Redesigning a nanobody against a phage-related protein

Our target is a phage-related protein from Aromatoleum aromaticum.

Target sequence: MAAGRDLTNYQTTLIIGQMKTLRFVGSSLDDLQDFPADARRAAGFELFAVQRGLMPTDFKPMLAVGPGAYEIRLHVLGEWRVIYVARFEDAVYVLHAFQKKTQKTPKQDIELAARRYKQIGDRT

Starting nanobody, numbered sequentially like the target: QVQLVETGGGLVQAGGSLRLSCAASGRTSDIDFMAWFRQAPGTEREFVALIDIDGRARYADSVKGRFVISRDNDKNMAYLQMNSLKSEDTAIYYCGARSINFKELSEGFEDGAYWGQGTQVTVSS

A model of the two together, with the target as the first chain:
Amino acid sequence: MAAGRDLTNYQTTLIIGQMKTLRFVGSSLDDLQDFPADARRAAGFELFAVQRGLMPTDFKPMLAVGPGAYEIRLHVLGEWRVIYVARFEDAVYVLHAFQKKTQKTPKQDIELAARRYKQIGDRT
Amino acid sequence: QVQLVETGGGLVQAGGSLRLSCAASGRTSDIDFMAWFRQAPGTEREFVALIDIDGRARYADSVKGRFVISRDNDKNMAYLQMNSLKSEDTAIYYCGARSINFKELSEGFEDGAYWGQGTQVTVSS
């Protein structure tokens, strides 16, 4: 229940098990905040849409990371990637954010996201 | 602090069109995203459309292809052009605006947004 959710105007504040919250695993929040401003804004736009159950504008399935993992592909002032998973009931989990400097997502970025994916199961 | 005022609601026949406007005032340089949400009696408020400062738009599946969100940054306005209206589009439509802040995104658009008072749209058969 959102802050202020119990007692103020119950009907107007009963919004919203429809939208998942956003949770940042490991350093993913700091890494995302380090994107250049235009890339941060583009990432925020895509993550906002993902919270509503939409797919990103440009994405790739990331089966090596885990079931339901996807990579948001951003093409603003370079090539930026945000790996997330949204299949869990409680939240959209942001697993990793990085600049792609090669054509393939580097193996270490995939492996980091996969390790962070496993951390989600430890919370439930 | 940002103030939002919606206009353009009203009664319209099914199949018709309506254009909503949202005027922003105050510290409008803090606005990165503008959005429309709607709420019908007995339902939760639902997402309709989102637009960023560069004009990129996203839509709920239920309105895709029928509604168009736009903005005029010079006038601090957002618009929702609603075409091919259906009875299930009947609702109070709310304009929302917010800055980018990933912690606020983790709490959802609504918790970190400024909201207008809403404007009623009624679609008759």

Every structure and every effect on binding here comes from computation rather than experiment.

1. We begin with the replacement Phe33Tyr in the binder's CDR1 loop, where phenylalanine rests against target Gly44 and Phe45. This variant is predicted to bind more tightly than the start, so it becomes the template, the best design so far, on which we build. Tyrosine keeps those contacts, adds packing against target Arg41, and hydrogen-bonds to the backbone of Arg41 and Phe45. In this setting, the hydroxyl probably gives the ring an extra hold on the target helix.

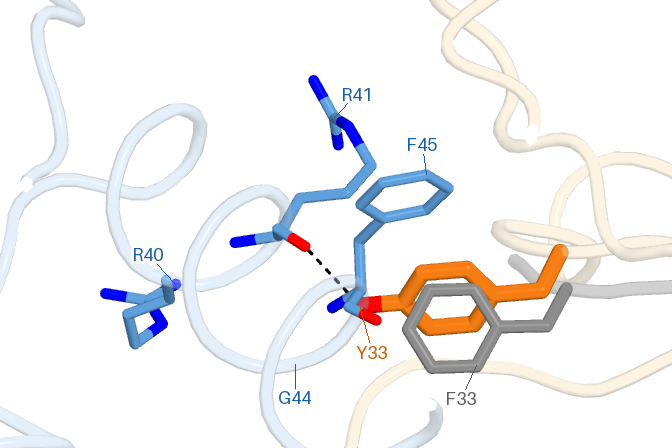
Phe33Tyr, with the old side chain in gray, the new one in orange, and target Arg40, Arg41, Gly44 and Phe45 in blue. Only one of the repeated predictions is pictured each time, with dashes for its possible hydrogen bonds; some don't hold up in repeat predictions, and the text doesn't count them.

2. Tyr33Glu exchanges that same ring, lying over target Arg41, Gly44 and Phe45, for an acid. With this replacement, the complex is expected to be far less stable, and we keep tyrosine. The variant cannot be placed reliably, but a plausible reading is that a negative charge near target Arg41 is no substitute for aromatic packing.

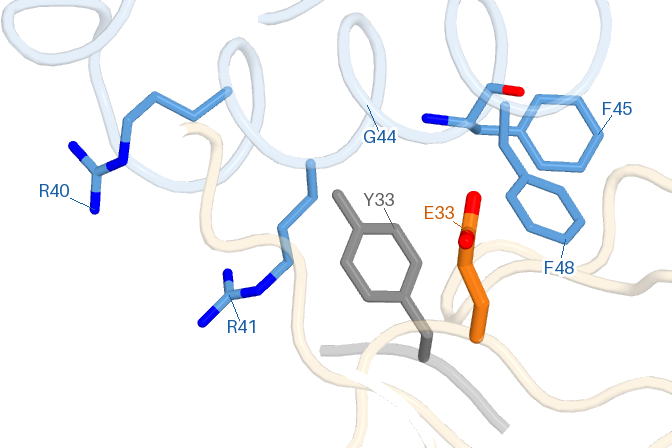
Tyr33Glu beside target Arg41, Gly44, Phe45 and Phe48.

3. Phe102Gln takes us to CDR3, where phenylalanine touches target Leu29, Leu32 and Arg40. The model suggests that this leaves affinity much lower, and the template stands. No trustworthy arrangement emerges; presumably a polar amide is poorly suited to a patch lined by leucines.

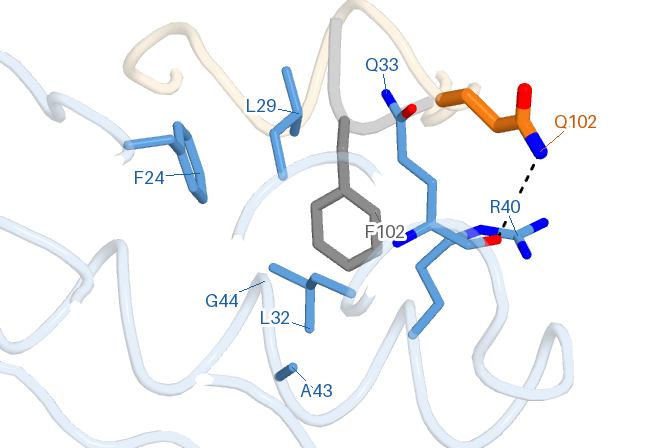
Phe102Gln among target Phe24, Leu29, Leu32 and Arg40.

4. Gly108Leu adds a side chain at a CDR3 position that only grazes target Met19 and Gln51. Against the template, predicted binding is far worse, so glycine stays. There are no dependable new contacts to inspect. Leucine may lack room, or the loop may need a backbone shape that glycine adopts more easily.

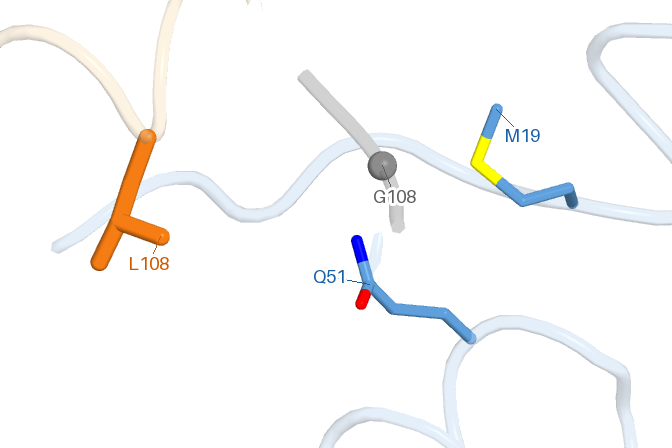
Gly108Leu laid onto the template's pose, near target Met19 and Gln51.

5. Arg58His alters CDR2, where arginine lies against target Phe45 and Leu54, forms a salt bridge with Glu46 and hydrogen-bonds to the Met55 backbone. In the model, this renders the binder much stickier, and the variant becomes the template. Histidine touches target Phe45, Ala49 and Pro56 and hydrogen-bonds to Glu46. The compact ring may fit this site better while still offering a polar partner. The gain comes despite losses elsewhere, including the binder's Tyr33 hydrogen bond to target Phe45 and its Asp54 salt bridge to target Arg41.

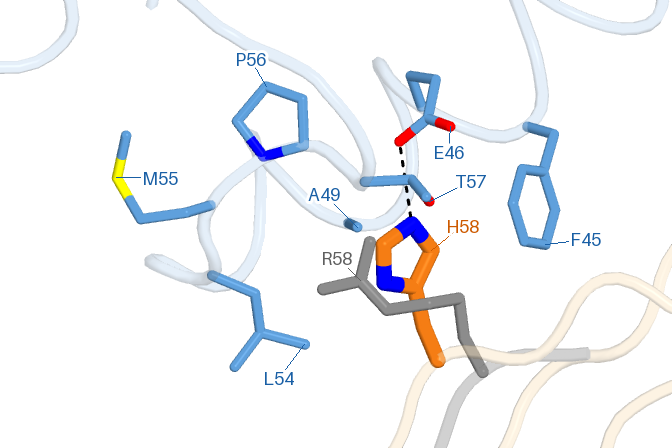
Arg58His with target Phe45, Glu46, Ala49, Leu54, Met55 and Pro56.

6. Asp32Trp replaces a CDR1 aspartate that both leans on target Arg41 and pairs with its charge. The variant is expected to bind far less avidly than the template and is set aside. Its placement is uncertain, though losing the salt bridge and accommodating a bulky ring could both be costly.

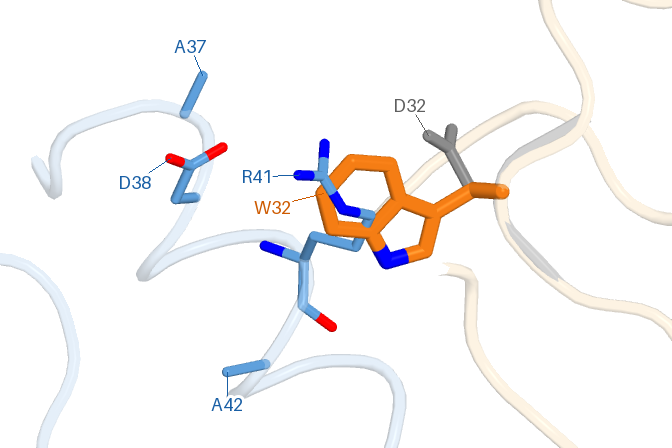
Asp32Trp laid onto the template's pose, near target Ala37, Asp38, Arg41 and Ala42.

7. Asp32Trp+Gly108Gln changes both that partner of target Arg41 and the glycine skirting target Met19 and Gln51. Taken together, the replacements are predicted to make binding far weaker, and neither is kept. The model settles on no convincing complex. Since Asp32Trp alone already carries a large penalty, we cannot judge the glutamine.

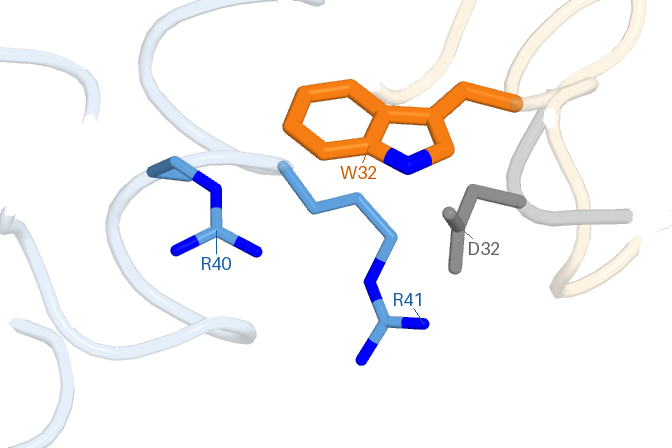
Asp32Trp from this pair, with target Arg40 and Arg41.

8. Tyr33Phe+Phe102Asn alters two binder rings. The first covers target Arg41, Gly44, Phe45 and Phe48 and hydrogen-bonds to the Arg41 backbone; the second meets target Leu29, Leu32, Gln33 and Arg40. If the binder acquires both, the computed complex is far less stable, so the template remains. The new contacts cannot be read with confidence. The result for Phe102Gln makes us suspect the asparagine, but this pair does not isolate it.

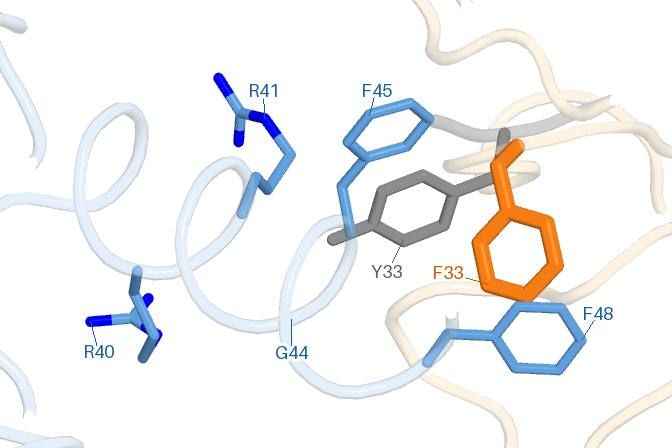
Tyr33Phe from this pair, with target Arg41, Gly44, Phe45 and Phe48.

9. Glu107Arg+Phe109Ala changes a CDR3 glutamate hydrogen-bonded to target Thr21 and a nearby ring resting on target Phe48. The model puts affinity much lower than before, and we discard the pair. Arginine only brushes target Thr21, while alanine touches target Met19 instead of Phe48. A few contacts appear elsewhere and others vanish. The lost hydrogen bond, the reversed charge or the missing ring could each contribute.

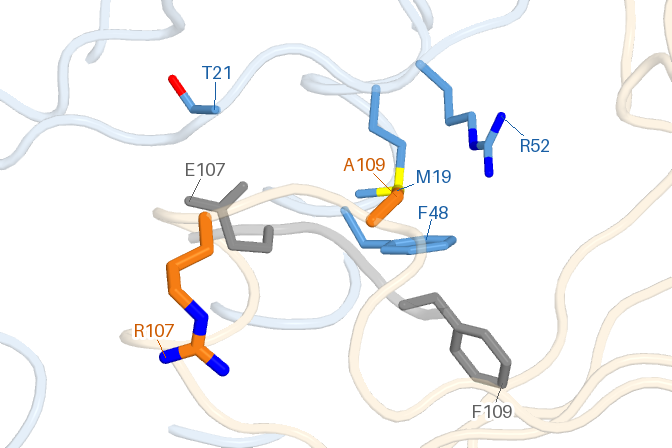
Glu107Arg+Phe109Ala with target Met19, Thr21, Phe48 and Arg52.

10. Ile51Thr+Ile53Val trims two CDR2 side chains, the first scarcely reaching target Phe45 and the second touching target Arg41. Predicted binding is better than the template's, and both replacements go forward. Their own contacts stay the same, but binder Asp54 regains its salt bridge with target Arg41, and binder Arg56 meets target Ala42 again. The smaller residues may let the loop settle more favorably, though we cannot credit either separately.

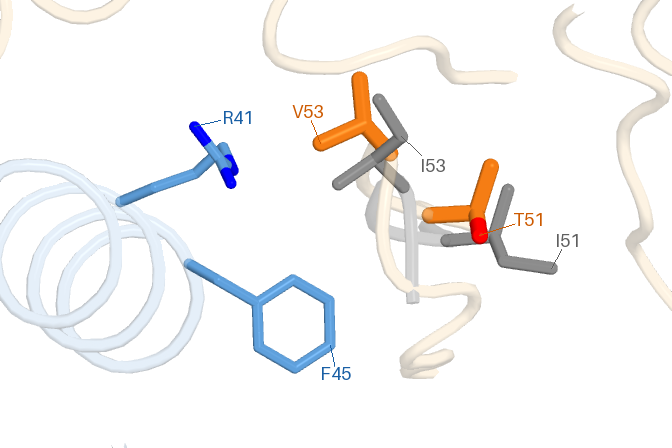
Ile51Thr+Ile53Val near target Arg41 and Phe45.

11. Tyr33Phe, now alone, removes the hydroxyl bonded to the target's Arg41 backbone from the ring covering Arg41, Gly44, Phe45 and Phe48. The modelled binder is about as sticky as before, and the template keeps tyrosine. Phenylalanine preserves the packing, although the hydrogen bond and the binder's Asp54 salt bridge disappear. The ring seems to matter most, with the hydroxyl's benefit depending on the surrounding sequence.

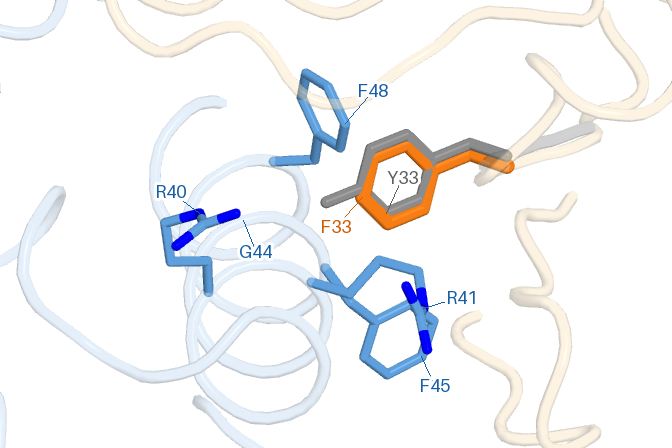
Tyr33Phe against target Arg41, Gly44, Phe45 and Phe48.

12. Tyr33Asn puts a short amide in place of the ring spanning those same target residues. This variant is expected to bind much less avidly, and we leave it behind. Asparagine touches only target Phe48, while binder Val53 and Asp54 both lose hold of target Arg41. As with glutamate, a polar group apparently cannot replace the broad aromatic surface.

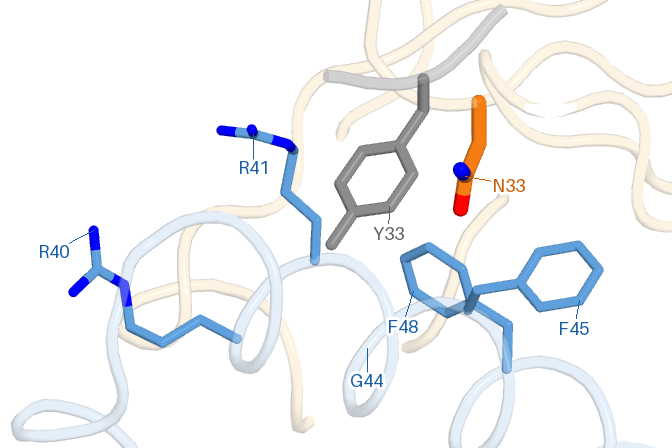
Tyr33Asn beside target Arg41, Gly44, Phe45 and Phe48.

13. Arg56Phe+His58Leu makes CDR2 more hydrophobic. The arginine touches target Ala42 and Phe45; the histidine touches target Phe45 and Ala49 and hydrogen-bonds to Glu46. The pair is predicted to bind less tightly than the template and is dropped. Phenylalanine retains only target Phe45, while leucine reaches target Phe45, Phe48, Ala49 and Leu54. Wider packing may not repay the lost bond to Glu46, but either replacement could be responsible.

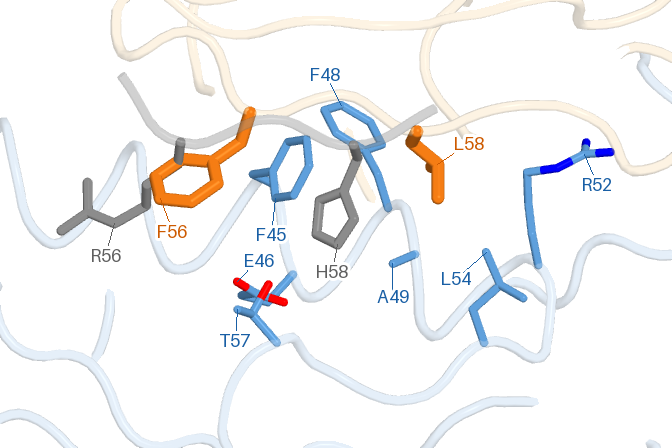
Arg56Phe+His58Leu with target Phe45, Glu46, Phe48, Ala49 and Leu54.

14. Leu50Ile+Arg98Phe changes a CDR2 leucine lying against target Phe45 and Phe48, and a CDR3 arginine that also meets Phe48. With both in place, the complex is expected to be more stable, and this becomes the template. Isoleucine keeps both aromatic partners, whereas the new phenylalanine makes no lasting target contact. The effect may be indirect: binder Tyr33 recovers its hydrogen bond to target Phe45, and binder Phe47 and Phe102 gain target Phe48 and Ala43, respectively. Other contacts are lost, however, so the explanation is incomplete.

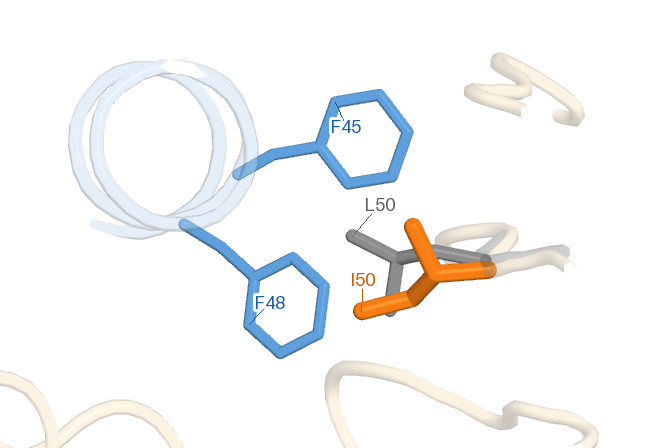
Leu50Ile from this pair, with target Phe45 and Phe48.

15. Asp32Tyr+Ile50Asp removes an acid paired with target Arg41 and introduces one where isoleucine meets target Phe45 and Phe48. The model suggests much lower affinity, so the template is unchanged. The binder shifts, and the new tyrosine finds no stable partner. The new aspartate keeps target Phe45 and forms a salt bridge with Arg52, but loses Phe48. That bridge probably cannot offset breaking the original one and placing a charge on an aromatic patch.

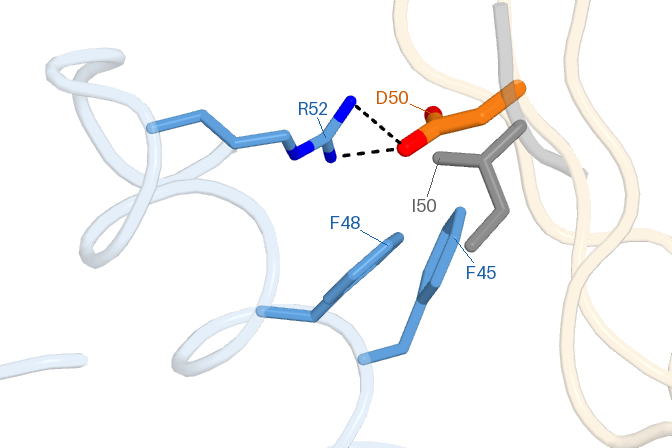
Ile50Asp from this pair, with target Phe45, Phe48 and Arg52.

16. Leu105Met replaces a CDR3 leucine nestled among target Leu22, Gly44, Phe48 and Gln51, with a backbone hydrogen bond to Gln51. Predicted binding is roughly equivalent, and leucine stays. Methionine preserves that bond and lies against target Gly44, Leu47 and Phe48, though the binder's Asp54 salt bridge is lost. Either hydrophobic side chain seems able to fill this space.

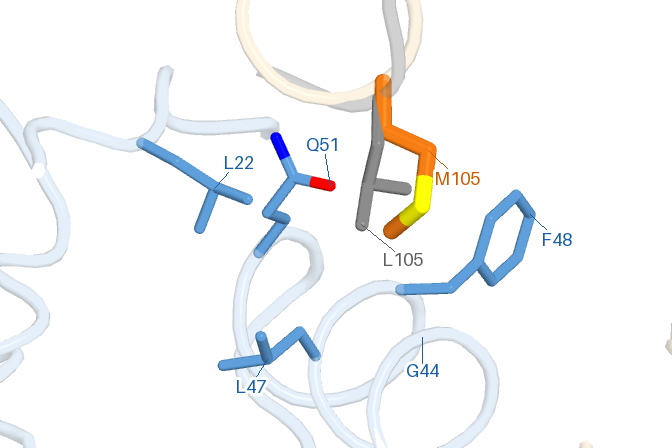
Leu105Met among target Leu22, Gly44, Leu47, Phe48 and Gln51.

17. Ser106Met lengthens a CDR3 side chain that touches target Leu22. In the model, the binder is about as sticky as the template, which keeps serine. Methionine contacts target Leu22 and Phe24, and its backbone hydrogen-bonds to target Thr21 and the Leu22 backbone. The contacts do not explain why these additions bring no clear gain.

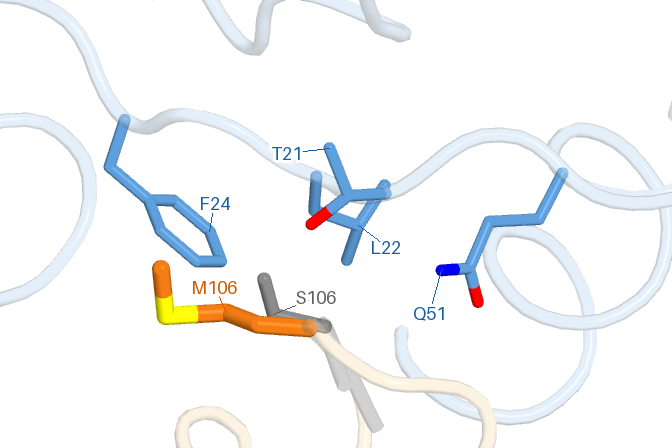
Ser106Met with target Thr21, Leu22, Phe24 and Gln51.

The best design overall is variant 14, carrying Phe33Tyr+Leu50Ile+Ile51Thr+Ile53Val+Arg58His+Arg98Phe. It is predicted to bind far better than the start, and its interface is modelled with confidence.

Final sequence: QVQLVETGGGLVQAGGSLRLSCAASGRTSDIDYMAWFRQAPGTEREFVAITDVDGRAHYADSVKGRFVISRDNDKNMAYLQMNSLKSEDTAIYYCGAFSINFKELSEGFEDGAYWGQGTQVTVSS

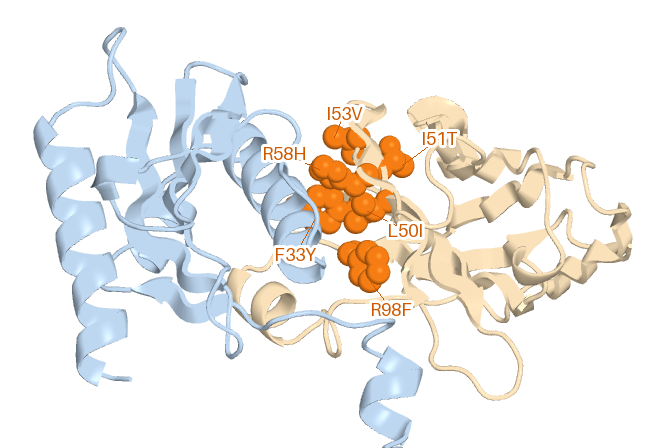
The whole final complex, with the target in pale blue, the binder in pale orange, and side chains that differ from the start as orange spheres.

So what does this target want? The predictions favor a binder that covers the helical face bearing target Arg41, Gly44, Phe45 and Phe48. That means an aromatic ring at binder position 33, tyrosine or phenylalanine, and hydrophobic support from isoleucine or leucine at 50 and leucine or methionine at 105. Binder Phe37, Phe47 and Phe109 gather around target Phe48, while binder Phe102 covers the patch at target Leu29 and Leu32.

Around that core, the predictions favor binder Asp32 opposite target Arg41, histidine at binder position 58 opposite target Glu46, and glycine at binder position 108. The binder pairs Thr51 with Val53 and Ile50 with Phe98 are supported only as pairs. The changes to avoid are trading the binder's rings at 33 or 102 for polar side chains, adding bulk at 32 or 108, and probably putting a charge at 50 or giving up Glu107 and Phe109 together.